# Antibody Fv variants against an XRE family regulator

The target is an XRE family transcriptional regulator from Eubacteriales.

Target sequence: MSLSIELAIKKYLADRGIRQSFVSEKCGFTKQKMYAITSGKQKVTADEYGLICEAVGVPYDYFYNAVSDNNVL

Starting Fv, with heavy (H:) and light (L:) chains each numbered sequentially: VH: EVQLVQSGAEVKKPGESLRISCKGSGYTDTYYSVEWVRQMPGKGLEWMGDIIPLIDVATYSPSFQGHVTISADKSISTAYLQWSSLKASDTAMYYCARSPLYRQPEGYYWGQGTLVTVSS VL: DIVMTQTPLSLPVTPGEPASISCKSSQSLLDEDSGDDMLTWYLQKPGQSPQLLIYWASNRASGVPDRFSGSGSGTDFTLKISRVEAEDVGVYYCQNQILEPPTFGQGTKLEIK

Predicted starting complex, target first:
């Protein structure tokens, strides 16, 4: 059973207490877009993914590696 | 066929703890959330919060944050709603619902409800 | 939180006549990425759990008769029943699906005159 990129992002933010509003502000996303991504209603685009990685300070392969390593978060 | 079966009605006193359950069956996908909805006697629906069992992340309405705990055990397809200290104002019908992720047009199901009565 | 306001709160209808229920939101429900209005309609029949009628403002859920239709966009939405039947009695709710918390309207109780 694979973990999606969007759910890996949601778990990362939740586990570390990172506010979704902090991420959306840094990414230039509306609150609606951020909610849709983290609630699993919408797939993240490549550009959006890159902005999220920069906002939380992780390498661009971070969430891809998280889902590849047997979905350990 | 998808079904959500909730635990039975409860009669409790103020200050007591309680955990009610919502057990799902008839589906194999893991990309869903389980939501909890309160309906006070004679009143409308209120969203309390949800959980995505795959990642074990719960989210709460501000009105319920700190008052209830939402959890899940994905190995038995069951979500829980829990109070550490019930109030008389917690008397209500509580519904669980299953919502699909990723804009799927179907896969939204409701449990039958659990009546919780809190009286002194 | 997005406030969802339904009108009327009580709607007595003669069988065979049309019915119309308004739902207004305090903020736009338009998801600009998808172009969909994230508004859901439910019916709660007496003694039953709520059931999905309409998703994304205008799409009928599986098994819902075509006498039910949803319309509107942005902040103003309408549920219409072209010819009310006795089985349509219950409380109708709208719900925002654009932001957390996904709040409900107060409900509209449809009754047969």
């Amino acid at each position: 059973m694979s973990l999606s990129i969007e759910l890996a992002i949601k778990k990362y933010l939740a586990d570390r207490g990172i506010r979704q509003s902090f991420v959306s502000e840094k990414c230039g996303f509306t609150k609606q877009k951020m909610y849709a991504i983290t609630s699993g209603k919408q797939k993240v685009t490549a550009d959006e993914y890159g902005l999220i990685c920069e906002a939380v300070g992780v390498p661009y392969d971070y969430f891809y590696n998280a889902v590849s390593d047997n979905n350990v978060l | 066929e998808v079904q959500l079966v909730q635990s039975g009605a409860e009669v409790k006193k103020p200050g007591e703890s309680l955990r009610i359950s919502c057990k799902g069956s008839g589906y194999t996908d893991t990309y869903y959330s389980v939501e909890w909805v309160r309906q006070m006697p004679g009143k409308g629906l209120e969203w309390m919060g949800d959980i995505i069992p795959l990642i074990d992340v719960a989210t709460y309405s501000p009105s319920f944050q700190g008052h209830v705990t939402i959890s899940a055990d994905k190995s038995i397809s069951t979500a829980y709603l829990q109070w550490s200290s019930l109030k008389a104002s917690d008397t209500a019908m509580y519904y669980c619902a299953r919502s699909p992720l990723y804009r799927q047009p179907e896969g939204y199901y409701w449990g039958q409800g659990t009546l919780v009565t809190v009286s002194s | 939180d997005i406030v969802m306001t339904q009108t009327p709160l009580s709607l007595p209808v003669t069988p065979g006549e049309p019915a119309s229920i308004s739902c207004k939101s305090s903020q736009s429900l338009l998801d600009e990425d998808s172009g969909d209005d994230m508004l859901t309609w439910y019916l709660q029949k007496p003694g039953q759990s709520p059931q999905l009628l309409i998703y994304w403002a205008s799409n009928r859920a599986s098994g819902v008769p075509d006498r039910f239709s949803g319309s509107g966009s942005g902040t103003d939405f309408t549920l219409k029943i072209s010819r009310v039947e006795a089985e349509d009695v219950g409380v109708y709710y709208c719900q925002n699906q654009i932001l957390e918390p996904p709040t409900f309207g107060q409900g509209t109780k449809l009754e047969i005159k």

The structures and binding outcomes here are all computed predictions, with no experimental measurements behind them.

## The heavy-chain loops and the light-chain edge

Variant 1 combines H:Tyr31Arg, H:Tyr102Arg and L:Asp33Pro. Computationally, it binds far less well than the starting design, our initial reference. In the reference, H:Tyr31 hydrogen-bonds to the backbone of target Ser2 and Ser4, H:Tyr102 bonds to target Ser4, Glu6 and Gly40, and L:Asp33 forms a salt bridge with target Lys33. The variant has no reliable pose. Adding positive charge and removing an acid near a lysine-rich surface may be the trouble.

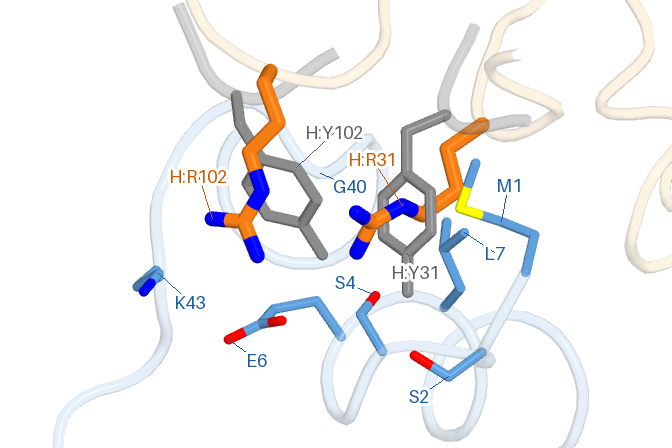
H:Tyr102Arg and H:Tyr31Arg near target Ser2, Ser4, Glu6 and Gly40, with old side chains gray, new ones orange and target residues blue. The close-ups each come from a single predicted structure, whose polar contacts are dashed; only those that persist from model to model count as bonds in the text.

Variant 2 introduces L:Asp31Leu, L:Asp33Leu and L:Glu100Tyr, which sharply lowers predicted affinity. In the reference, L:Asp31 only grazes target Gln42, L:Asp33 hydrogen-bonds to that glutamine besides pairing with Lys33, and L:Glu100 rests against target Tyr35. Leucine can make neither of L:Asp33's polar interactions, but without a dependable model the blame cannot be divided.

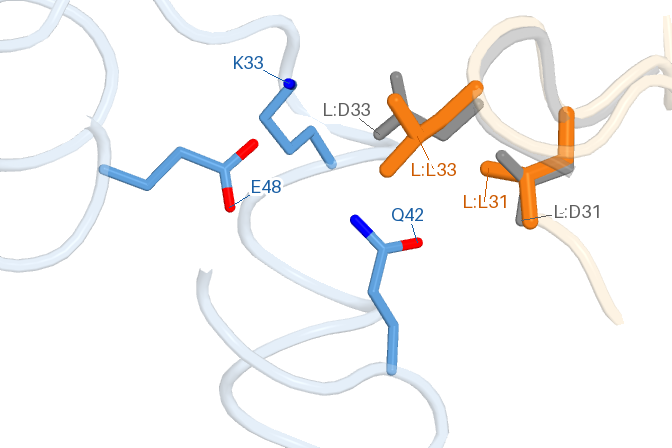
L:Asp33Leu and L:Asp31Leu laid onto the reference pose, beside target Lys33, Gln42 and Glu48.

Variant 3 tests L:Leu99Asp alone, and the result is a looser predicted binder than the reference. The leucine, in CDR-L3, packs against target Lys31 and Gln32. Aspartate gains a salt bridge to Lys31 but loses Gln32, and CDR-H3 gives up some packing around target Glu6, Gly40 and Gln42. An exposed salt bridge competes with water, so it plausibly fails to repay the lost packing.

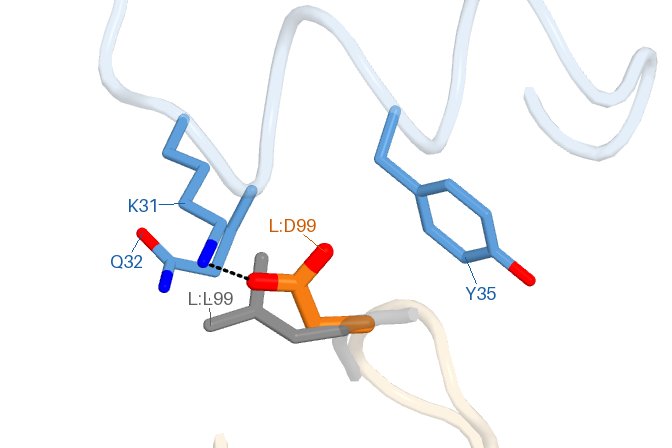
L:Leu99Asp with target Lys31, Gln32 and Tyr35.

## The target's N-terminal helix and its surroundings

In variant 4, H:Thr30Ile, H:Ile55Phe and L:Asp33Thr are predicted to weaken binding greatly. In the reference, H:Thr30 touches target Met1, and H:Ile55 of CDR-H2 nestles among target Leu7, Lys10 and Lys11. A phenyl ring may not fit there, and threonine cannot keep L:Asp33's salt bridge. No trustworthy pose emerges to check either idea.

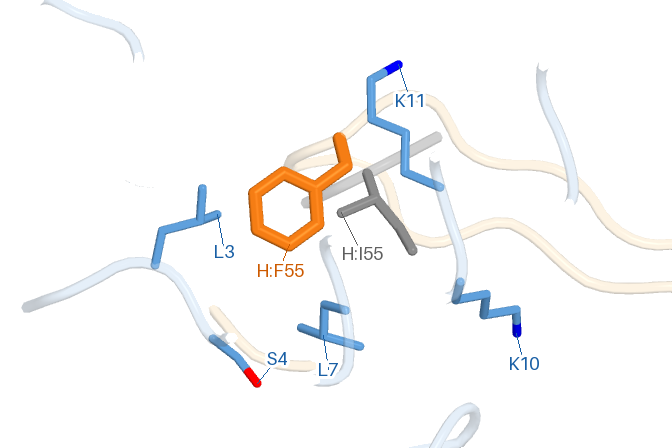
H:Ile55Phe with target Leu3, Leu7, Lys10 and Lys11.

Here's what H:Tyr31Glu, H:Leu54Glu and L:Met38Glu do in variant 5: they raise predicted affinity, making this the new reference. H:Glu31 loses the tyrosine's bond to target Ser2, but hydrogen-bonds to both the backbone and side chain of Ser4 and still packs on Leu7. H:Glu54 barely reaches target Leu3, which H:Ile55 now contacts. L:Glu38 just brushes target Lys41, where methionine had no lasting contact, while H:Arg103 loses its bond to that lysine's backbone. Extra negative charge may suit the nearby lysines, though no single mutation can be credited.

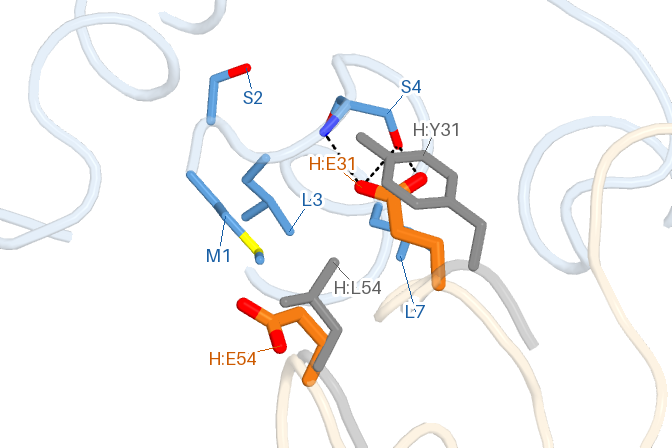
H:Tyr31Glu and H:Leu54Glu near target Ser2, Leu3, Ser4 and Leu7.

Variant 6 carries H:Ile55Leu, H:Val57Thr and H:Leu101Ile, and computationally it compares very unfavorably with the reference. The original residues all lie along the target's first helix: H:Ile55 on Leu7, Lys10 and Lys11, H:Val57 on Lys10 and Ala14, and H:Leu101 on Leu7. The swaps look conservative, yet the model finds no convincing binding mode. Shifted branch points and a hydroxyl in place of a methyl could be enough to spoil a close fit.

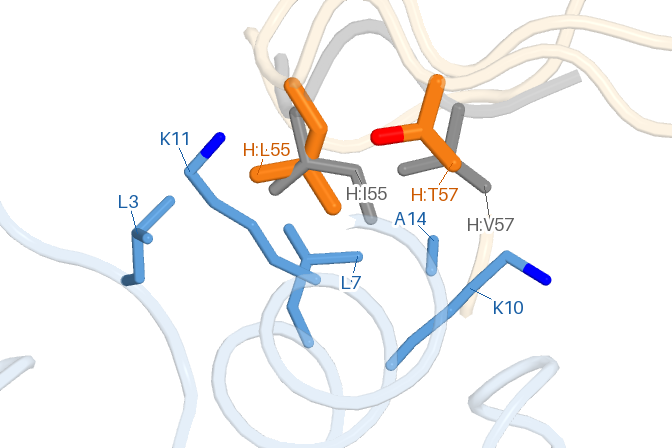
H:Ile55Leu and H:Val57Thr with target Leu7, Lys10, Lys11 and Ala14.

Introducing H:Thr30Ser, H:Tyr102Met and L:Asp33Phe in variant 7 lowers predicted affinity. H:Ser30 no longer holds target Met1. H:Met102 keeps packing on target Lys43 but lacks the tyrosine's hydrogen bonds to Ser4 and Glu6 and its backbone bond to Gly40. L:Phe33 leans on target Gln42, giving up the hydrogen bond to it and the Lys33 salt bridge. A new backbone bond from L:Gln97 to target Lys41 apparently does not cover these losses.

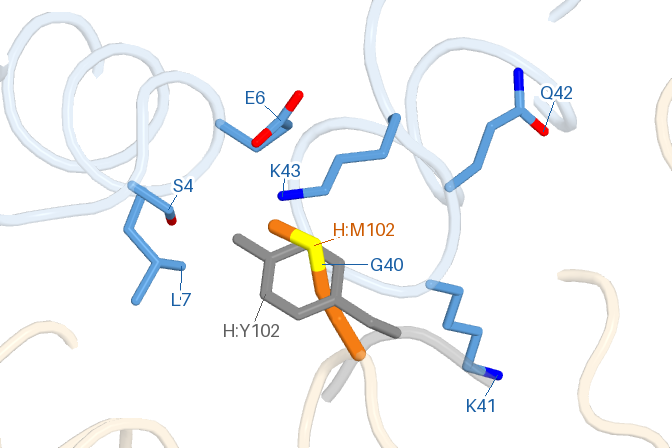
H:Tyr102Met with target Ser4, Glu6, Gly40 and Lys43.

Variant 8 brings together H:Glu31Val, H:Val57Trp and L:Gln97Tyr, giving a much looser predicted binder with no well-defined pose. Valine's side chain cannot reproduce H:Glu31's hydrogen bonds to target Ser4, and tryptophan may be too large for H:Val57's spot by target Lys10 and Ala14. L:Gln97 only skims target Tyr35 and Lys41 in the reference, so the contacts say little about its part.

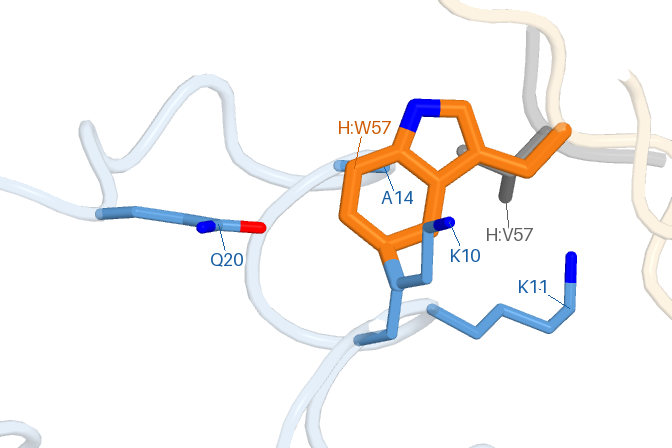
H:Val57Trp with target Lys10, Lys11, Ala14 and Gln20.

## Hydrophobic contacts from CDR-H2, CDR-H3 and CDR-L3

In variant 9, H:Val57Phe, L:Ile98Tyr and L:Leu99Asn are predicted to weaken binding severely. H:Val57 again gives way to a ring, while CDR-L3 loses the aliphatic pair that covers target Gln32 and, through L:Leu99, Lys31. The complex cannot be placed with confidence, so crowding and lost nonpolar packing remain guesses.

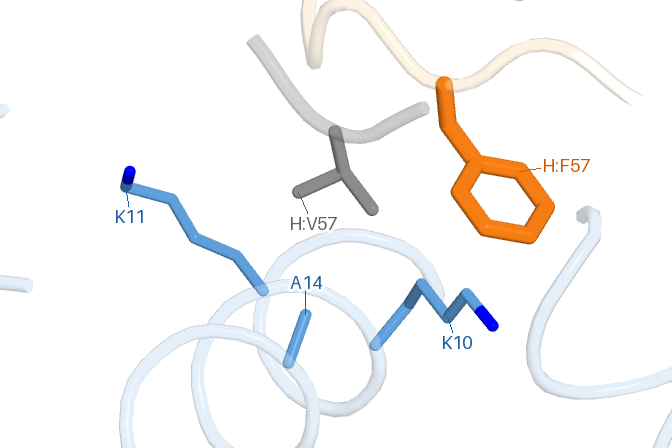
H:Val57Phe with target Lys10, Lys11 and Ala14.

Here's the effect of H:Ile55Leu, H:Leu101Tyr and L:Leu99Ile in variant 10: expected affinity falls steeply. In the reference, H:Ile55 and H:Leu101 share target Leu7, with H:Leu101 also reaching Gly40, and L:Leu99 covers target Lys31 and Gln32. No reliable pose is found, although the replacements are still largely hydrophobic. That suggests shape matters as well as greasiness.

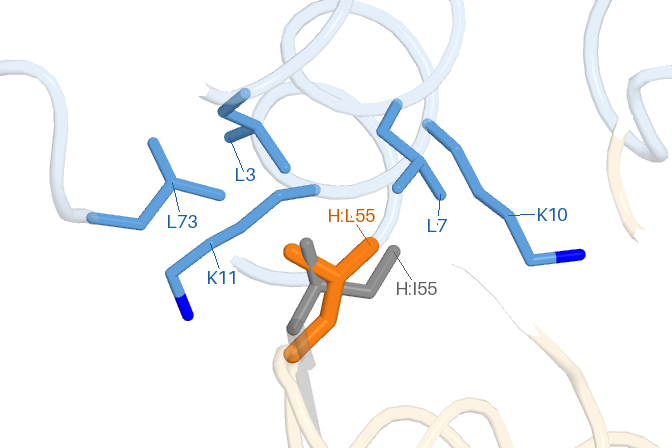
H:Ile55Leu with target Leu3, Leu7, Lys10 and Lys11.

Variant 11, with H:Val57Pro, H:Arg103Gln and L:Leu99Ile, computes as binding far more poorly than the reference. Proline could distort the backbone where H:Val57 meets target Lys10 and Ala14. Glutamine shortens the side chain that H:Arg103 lays against target Lys41, and isoleucine reshapes the contact with target Lys31 and Gln32. The pose is too uncertain to separate these possibilities.

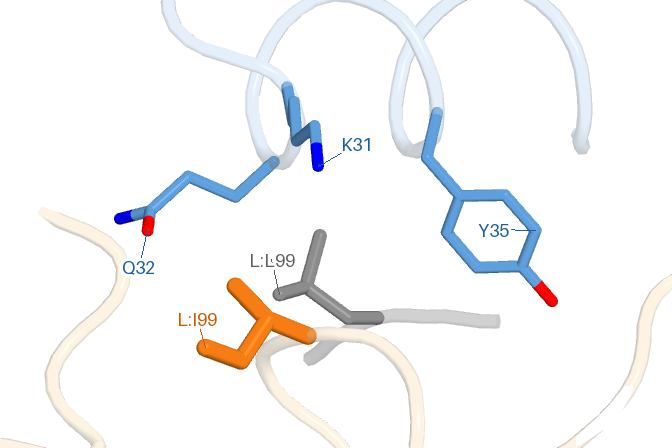
L:Leu99Ile with target Lys31, Gln32 and Tyr35.

## CDR-L1 and the loop around target Gln42

Introducing H:Glu31Tyr, L:Asp33Tyr and L:Glu38Met in variant 12 greatly reduces predicted affinity. The restored H:Tyr31 packs on target Leu3 and Leu7 but makes no hydrogen bond to Ser4. L:Tyr33 trades the salt bridge and hydrogen bond for packing on target Gln42. L:Met38 has no steady contact, and H:Arg103 slips off target Lys41. Together with variant 5, this suggests that acids are useful here, although two reversions and a new mutation are mixed together.

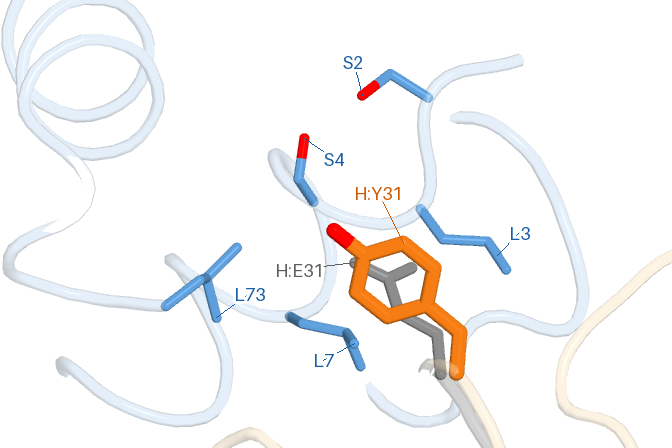
H:Glu31Tyr with target Ser2, Leu3, Ser4 and Leu7.

Variant 13 evaluates L:Asp31Phe alone, and it is a tighter predicted binder that becomes the reference. Where aspartate hardly touched target Gln42, the ring packs against target Gln32, Lys33, Ala36 and Gln42. Neighboring L:Asp33 also gains packing on Gln42. The likely benefit is covering an underused patch while preserving the salt bridge next door. Variant 2 also put a hydrophobic residue here, but removed L:Asp33 and L:Glu100 with it.

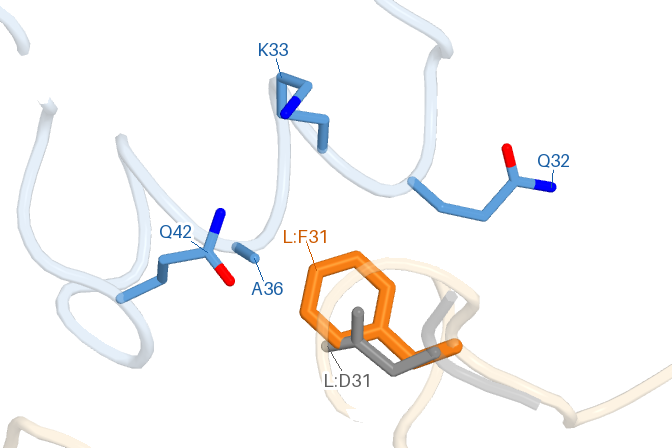
L:Asp31Phe with target Gln32, Lys33, Ala36 and Gln42.

In variant 14, H:Tyr102Lys, H:Tyr108Lys and L:Gln97Ile are predicted to strengthen binding, and all are carried into the reference. H:Lys102 keeps the backbone bond to target Gly40 but sheds the tyrosine's side-chain bonds and packing, and H:Leu101 loses its Gly40 contact. H:Lys108, like the tyrosine before it, has no steady target contact. L:Ile97 gains a backbone bond to target Lys41, perhaps through a change in loop position. These contacts do not really explain the gain, and the added lysines show that positive charge is not always penalized.

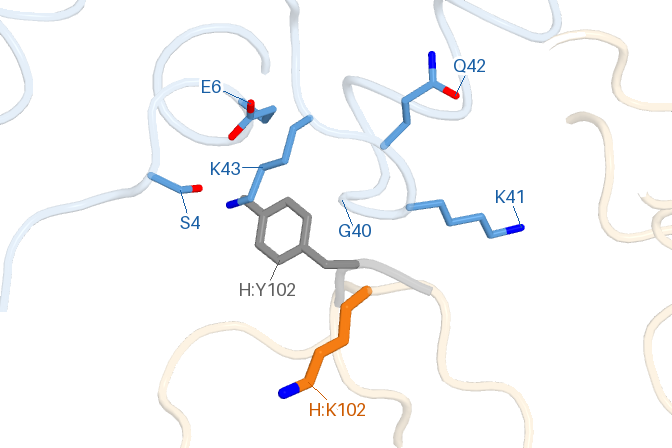
H:Tyr102Lys with target Ser4, Glu6, Gly40 and Lys43.

Here's what H:Ile55Phe, H:Arg103Tyr and L:Leu99Asp do in variant 15: they cut predicted affinity drastically, leaving no credible pose. They disturb the reference's packing on the target's first helix, on Lys41, and on Lys31 and Gln32, respectively. L:Leu99Asp was already unfavorable alone, and the two rings may add to the damage.

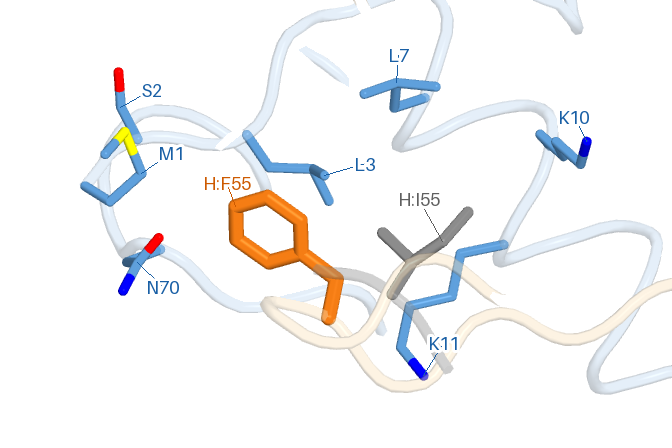
H:Ile55Phe with target Leu3, Leu7, Lys10 and Lys11.

## What this target wants from a binder

The best design is variant 14, with a confidently modelled interface and far better predicted binding than the start. It carries H:Tyr31Glu, H:Leu54Glu, H:Tyr102Lys, H:Tyr108Lys, L:Asp31Phe, L:Met38Glu and L:Gln97Ile.

Final sequence: VH: EVQLVQSGAEVKKPGESLRISCKGSGYTDTEYSVEWVRQMPGKGLEWMGDIIPEIDVATYSPSFQGHVTISADKSISTAYLQWSSLKASDTAMYYCARSPLKRQPEGKYWGQGTLVTVSS VL: DIVMTQTPLSLPVTPGEPASISCKSSQSLLFEDSGDDELTWYLQKPGQSPQLLIYWASNRASGVPDRFSGSGSGTDFTLKISRVEAEDVGVYYCQNIILEPPTFGQGTKLEIK

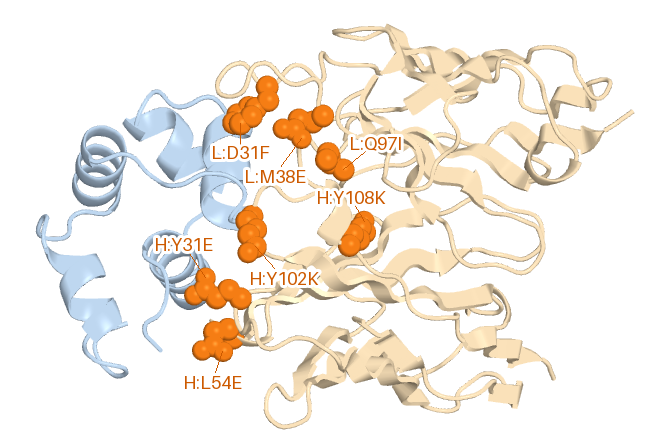
The final complex, with the target pale blue, the binder pale orange and side chains that differ from the start as orange spheres.

Along the target's first helix, from Leu7 to Ala14, the predictions favor the existing aliphatic set of H:Ile52, H:Ile55, H:Val57 and H:Leu101, with H:Glu31 hydrogen-bonding to target Ser4. At the target's Gly40 to Gln42 loop, they favor backbone bonds from H:Lys102 and L:Ile97, and H:Arg103 packed against Lys41. The tyrosine at H:102 is dispensable, at least alongside the other changes in variant 14.

On the helix bearing target Lys31 to Ala36, they favor an aromatic ring at L:31, aspartate at L:33 for Lys33, aliphatic residues at L:98 and L:99, and L:Glu100 left against Tyr35. Only the preferences for L:Phe31 and L:Leu99 over aspartate rest on single mutations.

The predictions argue against trading L:Leu99's packing for a salt bridge. They also discourage replacing L:Asp33 or reshaping H:Ile55, H:Val57 and H:Leu101, even conservatively, though those warnings come only from combined mutations.